Scientist: The target is bacterial ribosome-binding factor A, with this sequence: MRSYKRTDRIASLIKQAMSEIFLYEVHDPKIQAAIVSHVIVTPDIGLARIYVRTMLHADEEQRLALLEELANHKGFLRAAMAKKINLMRAPRLEFYFDDFQDEVARIDELLAKLNAPDGFHND

The starting binder is a nanobody, numbered sequentially along its chain: QVQLQESGGGLVQPGGSLRLSCAASGSVSRIVTMGWYRQPPGKQREWVATISRGGSADYADSVKGRFAISRDNAKNTVYLQMNDLKPEDTAVYYCNAQLARGPSWGQGTQVTVSS

Predicted starting complex, target first:
């Protein structure tokens, strides 16, 4: 009856907890600069997908470096999150980069290229 | 674009062992983690094990102590050593690579544990 509301509530709690952990409990500058965009929790509460971004534009190398550092800290992050939100069985964490704004910009760039005057060359 | 090719599946008796391999090709520099999922007959796909580029491994509770994930970064290949296999380990095993925006999947390899 309340499973979808429970997963939404847990996702919100995880987002808040993870944001605080990134800022105050991890001593890695890449992670401290990360922003939690949104969290999706599976119905069985076994997995939390955590989407992150940075305040400034991140190139591919910077995105991979951030995700690698998050993956290397996954055990600590999971334990710290479980403690903050008082879950007996914390969900497993997966981290993804939220590049929605970059996709919109790329689509706009591709559209501009389709409308470009003759003589424009991409080498 | 990452292509994943699994191998090593087969039929094995309870208590037996199998070693799965998954070779990655294509844009392999874009891979964050690699791992294994499985889909038992008539059930949802479930996570088995993950390993980071740095070698940090994590396991589902149901396989801890019996399965070991490892990787060879030079070959862009991950391995799943499965020991003390049980009938409930019967599933199609899928290799997974986590990219920045989402996963890439292999085609799967069948593991059947039956006497």
């Amino acid at each position: 009856m309340r499973s979808y509301k429970r997963t939404d509530r847990i996702a919100s709690l995880i987002k808040q907890a993870m944001s605080e952990i990134f800022l105050y409990e991890v001593h890695d500058p890449k992670i401290q600069a990360a922003i939690v965009s949104h969290v999706i929790v599976t119905p069985d509460i076994g997995l939390a997908r955590i989407y992150v971004r940075t305040m400034l534009h991140a190139d591919e190398e910077q995105r991979l470096a951030l995700l690698e550092e998050l993956a290397n800290h996954k055990g600590f992050l999971r334990a710290a999150m479980a403690k903050k939100i008082n879950l007996m069985r914390a969900p497993r964490l997966e981290f993804y980069f939220d590049d929605f704004q970059d996709e919109v910009a790329r689509i706009d760039e591709l559209l501009a290229k389709l409308n470009a005057p003759d003589g424009f060359h991409n080498d | 674009q990452v292509q994943l090719q699994e191998s090593g599946g087969g039929l094995v008796q309870p208590g037996g062992s199998l070693r799965l391999s998954c070779a990655a090709s294509g844009s392999v520099s874009r891979i964050v983690t690699m791992g294994w999922y499985r889909q038992p007959p008539g059930k949802q796909r479930e996570w088995v094990a993950t390993i980071s580029r740095g070698g940090s491994a994590d396991y589902a509770d149901s396989v801890k102590g019996r399965f070991a994930i490892s990787r060879d970064n030079a070959k862009n290949t991950v391995y799943l050593q499965m020991n003390d296999l049980k009938p409930e380990d019967t599933a199609v095993y899928y290799c997974n690579a986590q990219l920045a925006r989402g996963p890439s999947w292999g085609q799967g390899t069948q593991v059947t544990v039956s006497s």

Colleague: All structures and binding outcomes here are model predictions, so experiments might show something different.

Scientist: The first step changes the binder's Ser29 to Glu in CDR1 and Asp58 to His in CDR2. Is that a predicted upgrade or downgrade for binding?

Colleague: A downgrade. Originally, Ser29 only grazes the target's Leu64, and Asp58 its Arg78. The variant cannot be placed on the target with confidence, and such faint contacts don't explain why. The starting design remains the baseline.

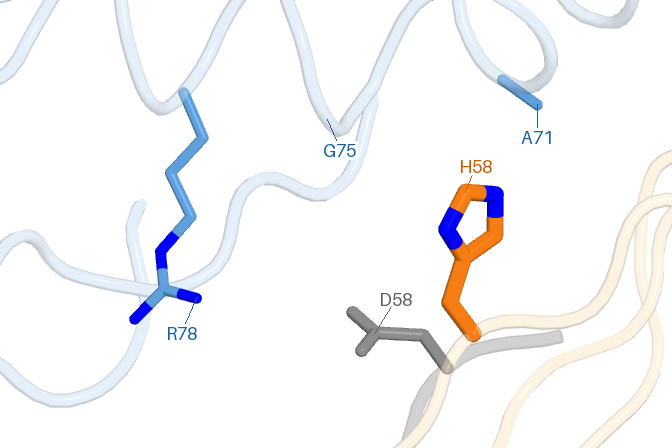
Asp58 to His near the target's Ala71, Gly75 and Arg78, with the old side chain gray, the new one orange and target residues blue. In every panel, a dashed line is a polar contact in that particular model; some don't hold up in repeat predictions, and the text doesn't count them.

Scientist: Do Val32 to Gln in CDR1 and Gln98 to Tyr in CDR3 improve predicted binding?

Colleague: No, they make it worse. In the baseline, Val32 rests against the target's helical Leu67, while Gln98 lies against its Tyr96 and hydrogen-bonds to the backbone of its Phe95. No reliable pose emerges for the variant. A polar amide may suit the leucine poorly, or the ring may fit the strand less well, but the effects can't be separated.

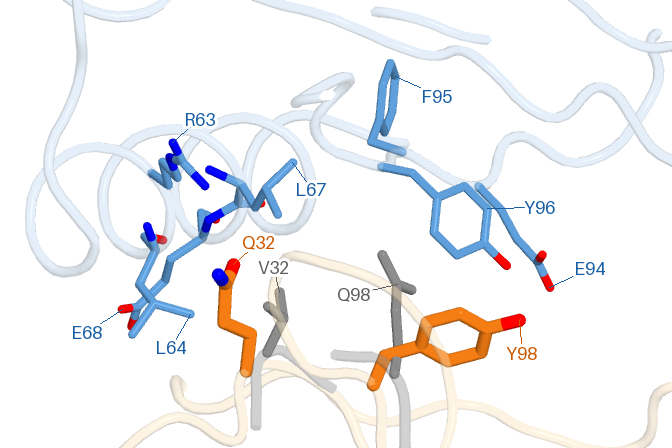
Val32 to Gln and Gln98 to Tyr, overlaid on the baseline pose, with the target's Leu67, Phe95 and Tyr96.

Scientist: Is Leu99 to Ile, in CDR3, worth pursuing?

Colleague: No, it is predicted to bind worse. Leu99 only brushes the target's Tyr96, yet with isoleucine the binder's placement becomes uncertain. Branching closer to the backbone might disturb the loop's shape, though the contacts don't settle it.

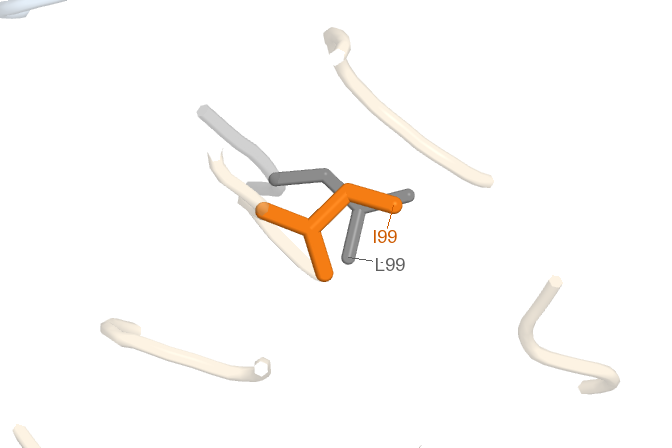
Leu99 to Ile, with no target residue close enough to be drawn.

Scientist: How does Val32 to Thr rate in the predictions: helps, hurts or neutral?

Colleague: It hurts. Valine's contact with the target's Leu67 gives way to a complex with no dependable pose. Threonine has nearly the same shape but swaps a methyl for a hydroxyl, which suggests this spot prefers a nonpolar side chain. The glutamine variant fits that reading too.

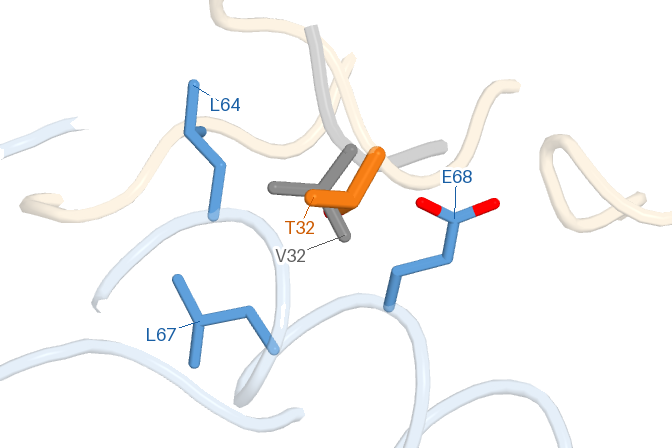
Val32 to Thr beside the target's Leu64, Leu67 and Glu68.

Scientist: Is the binder expected to keep, gain or lose binding with Asp58 to Glu?

Colleague: It is likely to gain, and Glu58 enters the baseline. A glancing contact with the target's Arg78 is replaced by equally light ones with its Lys74 and Arg92. The extra methylene may bring the negative charge nearer those basic residues, but no salt bridge appears here.

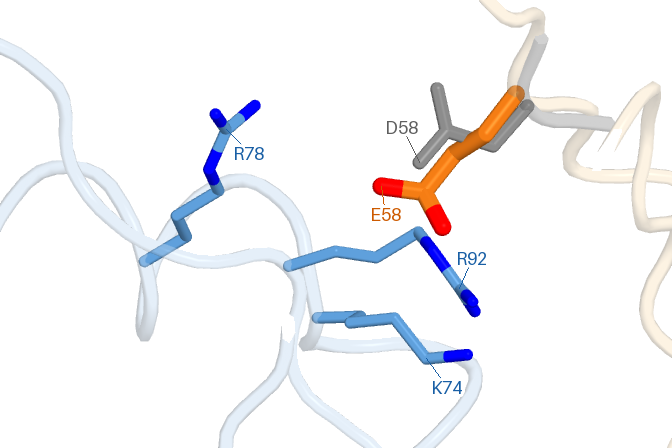
Asp58 to Glu with the target's Lys74, Arg78 and Arg92.

Scientist: Are Arg30 to Asn in CDR1 and Gln98 to Trp together an upgrade or a downgrade?

Colleague: A large predicted downgrade. Arg30 lies against the target's Glu60 and forms a salt bridge with it, which neutral asparagine cannot do. Tryptophan also puts a bulky ring where Gln98 meets the target's strand. Either could be why the variant has no convincing pose.

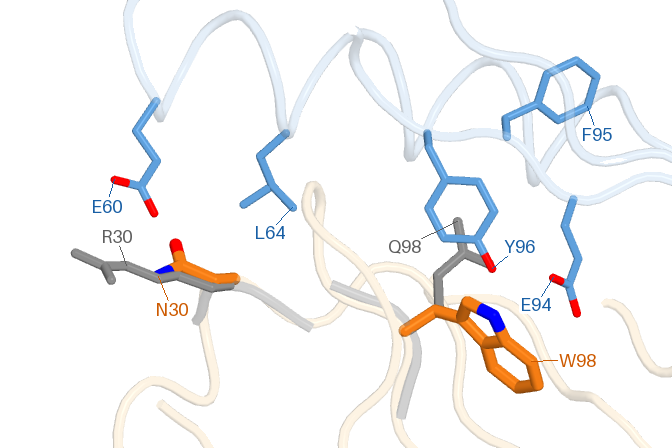
Arg30 to Asn and Gln98 to Trp, overlaid on the baseline pose, with the target's Glu60, Phe95 and Tyr96.

Scientist: Does Arg101 to Tyr, in CDR3, improve modelled binding?

Colleague: Yes, and it is carried forward. Arg101 forms a salt bridge with the target's Asp99 but also sits near the like charge of its Arg63. Tyrosine hydrogen-bonds to that arginine and rests against the target's Phe97 and Asp99. Relief from repulsion, plus the ring's packing, seems to outweigh the lost salt bridge.

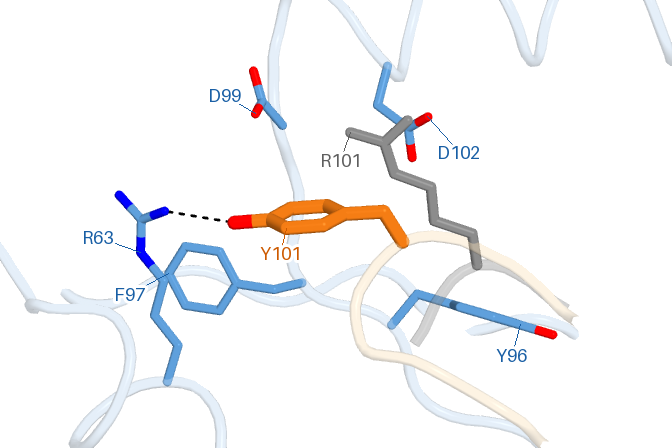
Arg101 to Tyr among the target's Arg63, Phe97 and Asp99.

Scientist: Is a variant with Ser56 to Val in CDR2 and Ala100 to Met in CDR3 worth pursuing?

Colleague: Yes, it is predicted to bind better, so both join the baseline. Ser56 skims the target's Ala71 and Asn72, whereas valine settles against Asn72. Met100 keeps alanine's backbone-to-backbone hydrogen bond with the target's Phe97 and extends to its helix at Glu60, Arg63, Leu64 and Leu67. The binder's Pro103 also gains contact with the target's Tyr96. Flexible, nonpolar methionine plausibly fills space that alanine leaves empty, but neither substitution is tested alone.

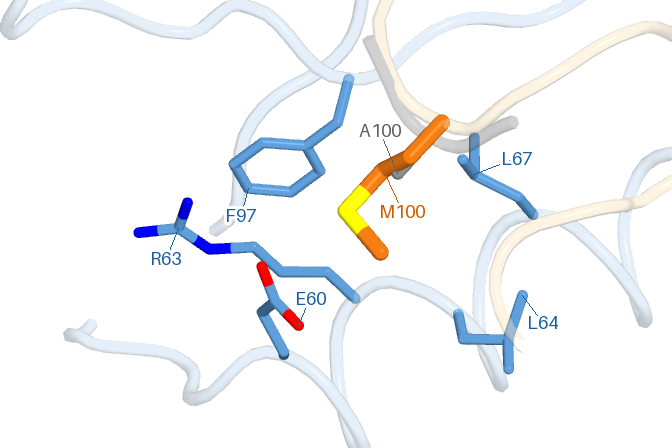
Ala100 to Met with the target's Glu60, Arg63, Leu64, Leu67 and Phe97.

Scientist: Does Gly102 to Met, in CDR3, help, hurt or make no difference?

Colleague: It is predicted to be about neutral, so glycine stays. Both residues have only marginal contact with the target's Tyr96, and the added side chain apparently finds little to grip.

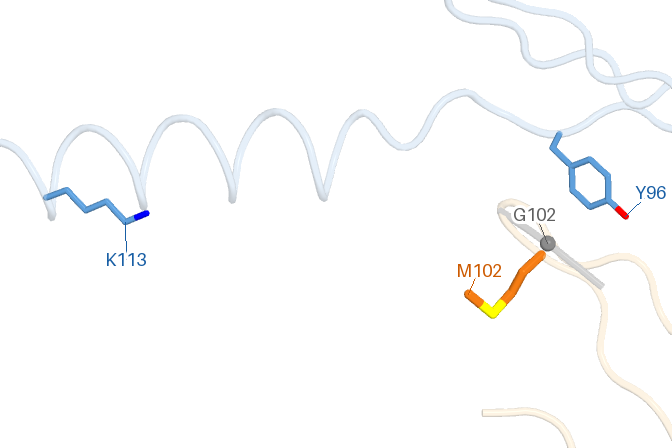
Gly102 to Met near the target's Tyr96 and Lys113.

Scientist: With Arg53 to His in CDR2 and Tyr101 to Met, should we expect binding to be kept, gained or lost?

Colleague: Some is likely to be lost. Arg53 has a salt bridge to the target's Glu68, which the shorter, mostly neutral histidine hardly reaches. Met101 still touches the target's Asp99 but lacks tyrosine's hydrogen bond to its Arg63 and contact with its Phe97. Elsewhere, the binder's Pro103 comes off the target's Tyr96, while the binder's Gly54 gains a backbone hydrogen bond to the target's Asn72. The losses at either substituted site could be responsible.

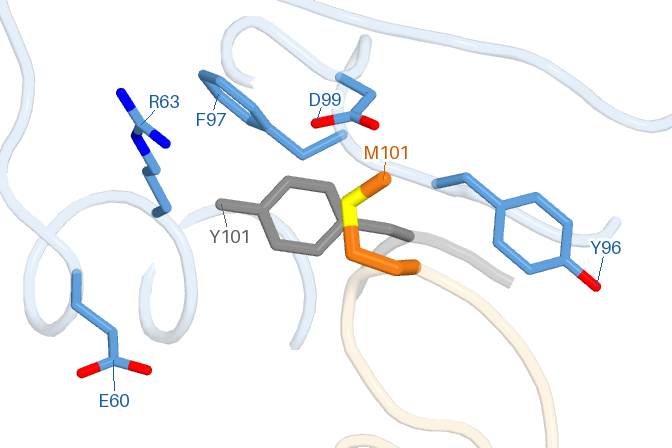
Tyr101 to Met beside the target's Arg63, Phe97 and Asp99.

Scientist: Is the binder's Gln98 to Lys an upgrade or a downgrade?

Colleague: A downgrade in the predictions. In this baseline, Gln98 lies against the target's Glu94 and Tyr96. Lysine makes a salt bridge with that glutamate but leaves the tyrosine, and the binder's framework Tyr37 loses its hydrogen bond to the target's Arg92. Other contacts appear, including a salt bridge from the binder's Glu58 to the target's Lys74, so the explanation is incomplete. Glutamine's fit along the strand may matter more than added charge pairs.

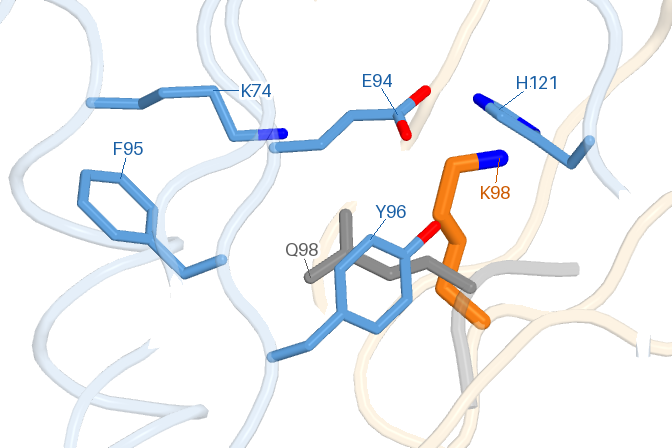
Gln98 to Lys with the target's Glu94, Phe95 and Tyr96.

Scientist: Does the binder's Gly102 to Ser improve predicted binding?

Colleague: No, it's roughly neutral, and the baseline stands. Serine, like glycine, only grazes the target's Tyr96. Neither a small polar side chain nor a long nonpolar one seems to matter here.

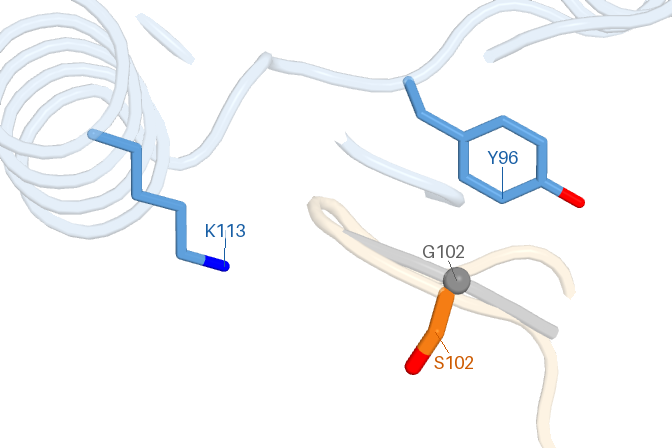
Gly102 to Ser near the target's Tyr96 and Lys113.

Scientist: Is a binder with Arg30 to Lys and Glu58 to Asp worth pursuing?

Colleague: Not for binding, which is predicted to be about the same, so neither is kept. Lys30 preserves the salt bridge to the target's Glu60 and lies against it, suggesting that either positive residue serves. Glu58 just brushes the target's Lys74, and aspartate has no lasting contact. Glutamate's earlier advantage doesn't show here, though the paired substitution could mask it.

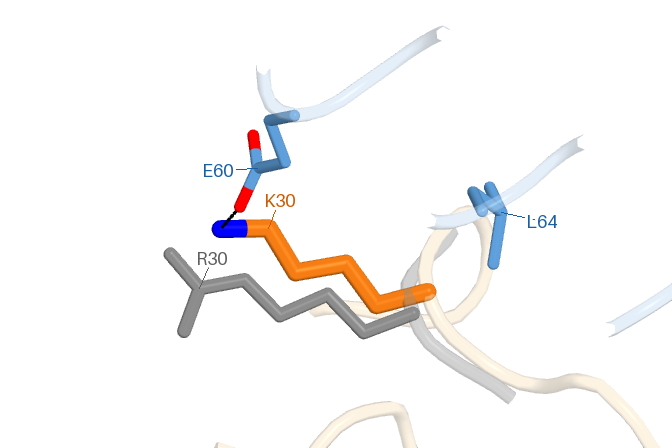
Arg30 to Lys beside the target's Glu60 and Leu64.

Scientist: How do Ser52 to Thr and Gly54 to Ala, both in CDR2, rate: helpful, harmful or neutral?

Colleague: Helpful, by prediction, and both enter the baseline. Thr52 keeps serine's contact with the target's Ala71 and hydrogen bond to its Asn72, and now also presses against that asparagine. Ala54, like glycine, scarcely touches it. The binder's Glu58 gains a salt bridge to the target's Lys74. Threonine's methyl may tighten the fit, or alanine may steady the loop, so the credit belongs to the pair.

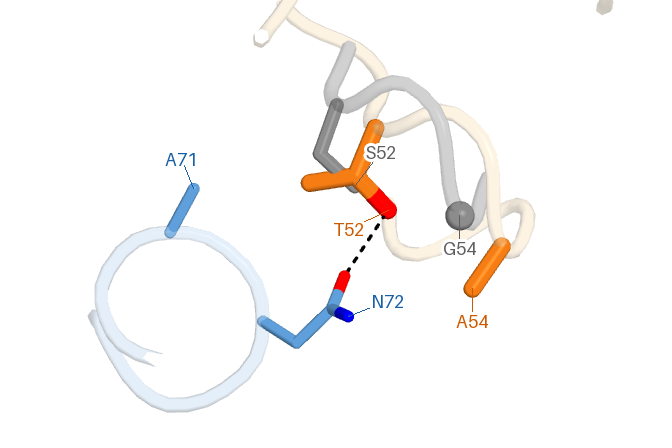
Ser52 to Thr and Gly54 to Ala with the target's Ala71 and Asn72.

Scientist: Is the binder expected to keep, gain or lose binding with Glu58 to His?

Colleague: It is likely to lose a great deal. The salt bridge to the target's Lys74 disappears, histidine finds no stable partner, and the binder adopts a different pose. Together with the earlier His58 variant, this suggests that the target's basic patch prefers an acidic neighbor.

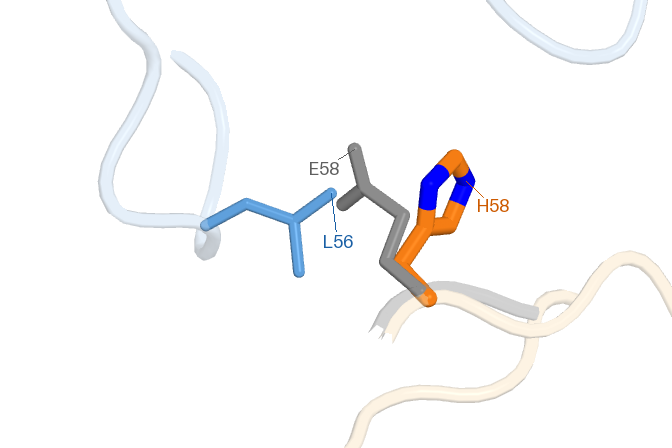
Glu58 to His, with the baseline binder overlaid on the variant's pose and the target's Leu56 drawn.

Scientist: Is Pro103 to Arg, in CDR3, an upgrade or a downgrade?

Colleague: A predicted upgrade, which becomes the baseline. Proline simply rests on the target's Tyr96, whereas arginine hydrogen-bonds to it and forms a salt bridge with Glu94 on the same strand. The binder's Gln98 leaves that glutamate to lie against the target's Tyr96 and hydrogen-bond to its Phe95 backbone. A salt bridge from the binder's Asp61 to the target's Arg89 is lost, but arginine's reach and charge appear to more than compensate.

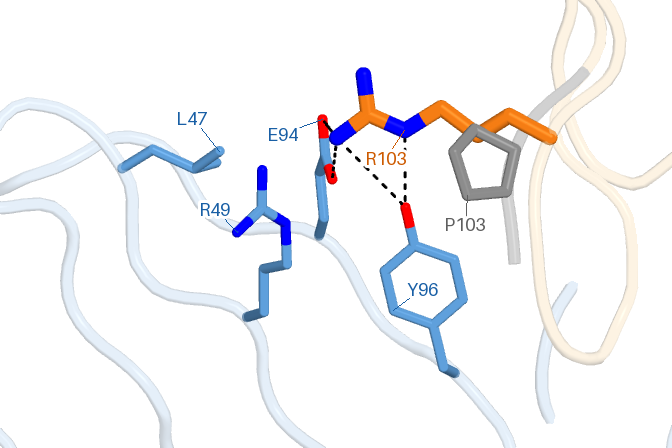
Pro103 to Arg with the target's Leu47, Arg49, Glu94 and Tyr96.

Scientist: Do the binder substitutions Gln98 to Tyr and Tyr101 to Arg improve computed binding?

Colleague: No, they make it worse. Tyr98 keeps glutamine's contacts with the target's Phe95 and Tyr96. Arg101 trades tyrosine's contacts with the target's Arg63, Phe97 and Asp99 for a salt bridge to its Glu60. The binder's Val32 gains contact with the target's Leu64, but two hydrogen bonds go: from the binder's Tyr37 to the target's Glu94, and between the backbones of the binder's Met100 and the target's Phe97. The earlier step at position 101 makes arginine a suspect, though Tyr98 may contribute.

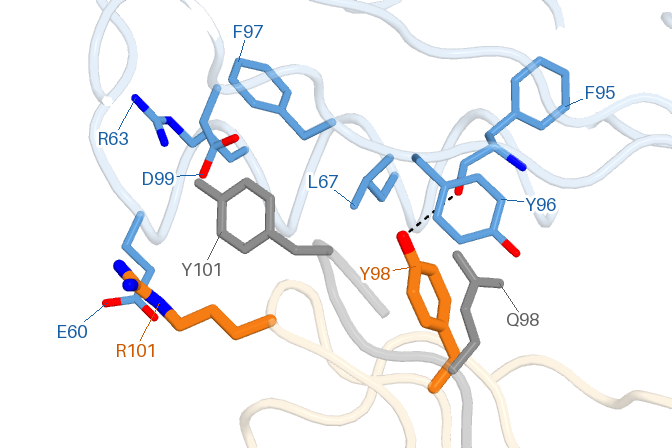
Gln98 to Tyr and Tyr101 to Arg with the target's Glu60, Arg63, Phe95, Tyr96, Phe97 and Asp99.

Scientist: Which design is best overall?

Colleague: The one carrying Ser52 to Thr, Gly54 to Ala, Ser56 to Val, Asp58 to Glu, Ala100 to Met, Arg101 to Tyr and Pro103 to Arg. It is predicted to bind far better than the start, with a confidently modelled interface. Its sequence is: QVQLQESGGGLVQPGGSLRLSCAASGSVSRIVTMGWYRQPPGKQREWVATITRAGVAEYADSVKGRFAISRDNAKNTVYLQMNDLKPEDTAVYYCNAQLMYGRSWGQGTQVTVSS

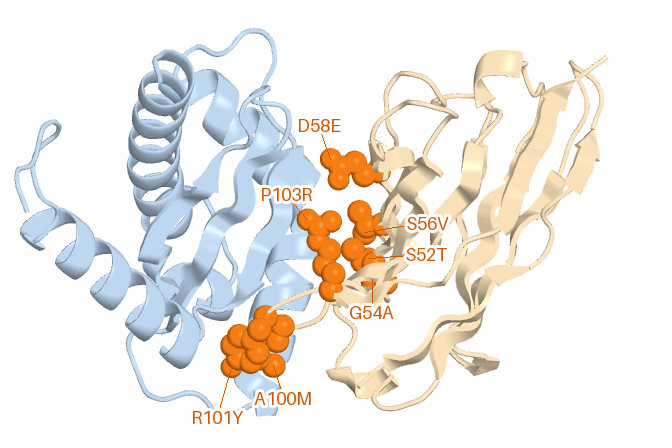
The whole final complex, with the target pale blue, the binder pale orange and side chains that differ from the start as orange spheres.

Scientist: So what does this target want from a binder?

Colleague: The predictions favor a CDR3 that engages both the target's Glu94 to Phe97 strand and the neighboring helix. That means glutamine at binder position 98 along the strand, tyrosine at 101 to pack and hydrogen-bond beside the target's Arg63, and arginine at 103 to reach its Glu94. A long nonpolar Met100 probably contributes too. The binder's framework Tyr37 and Trp47 meet the target's Glu94 and Arg92, though neither is varied.

Along the helical surface, they favor complementary charges: positive residues at binder positions 30 and 53 facing the target's Glu60 and Glu68, and an acid, probably best glutamate, at 58 facing its Lys74. They also favor a nonpolar Val32 against the target's Leu67, and compact Thr52, Ala54 and Val56 around its Asn72, although those three are supported only by paired substitutions.

They argue against a polar residue at binder position 32, histidine at 58, isoleucine at 99, arginine at 101, and lysine or possibly large rings at 98, while position 102 seems indifferent. A new salt bridge is no guarantee of better predicted binding, especially when it displaces existing packing and hydrogen bonds.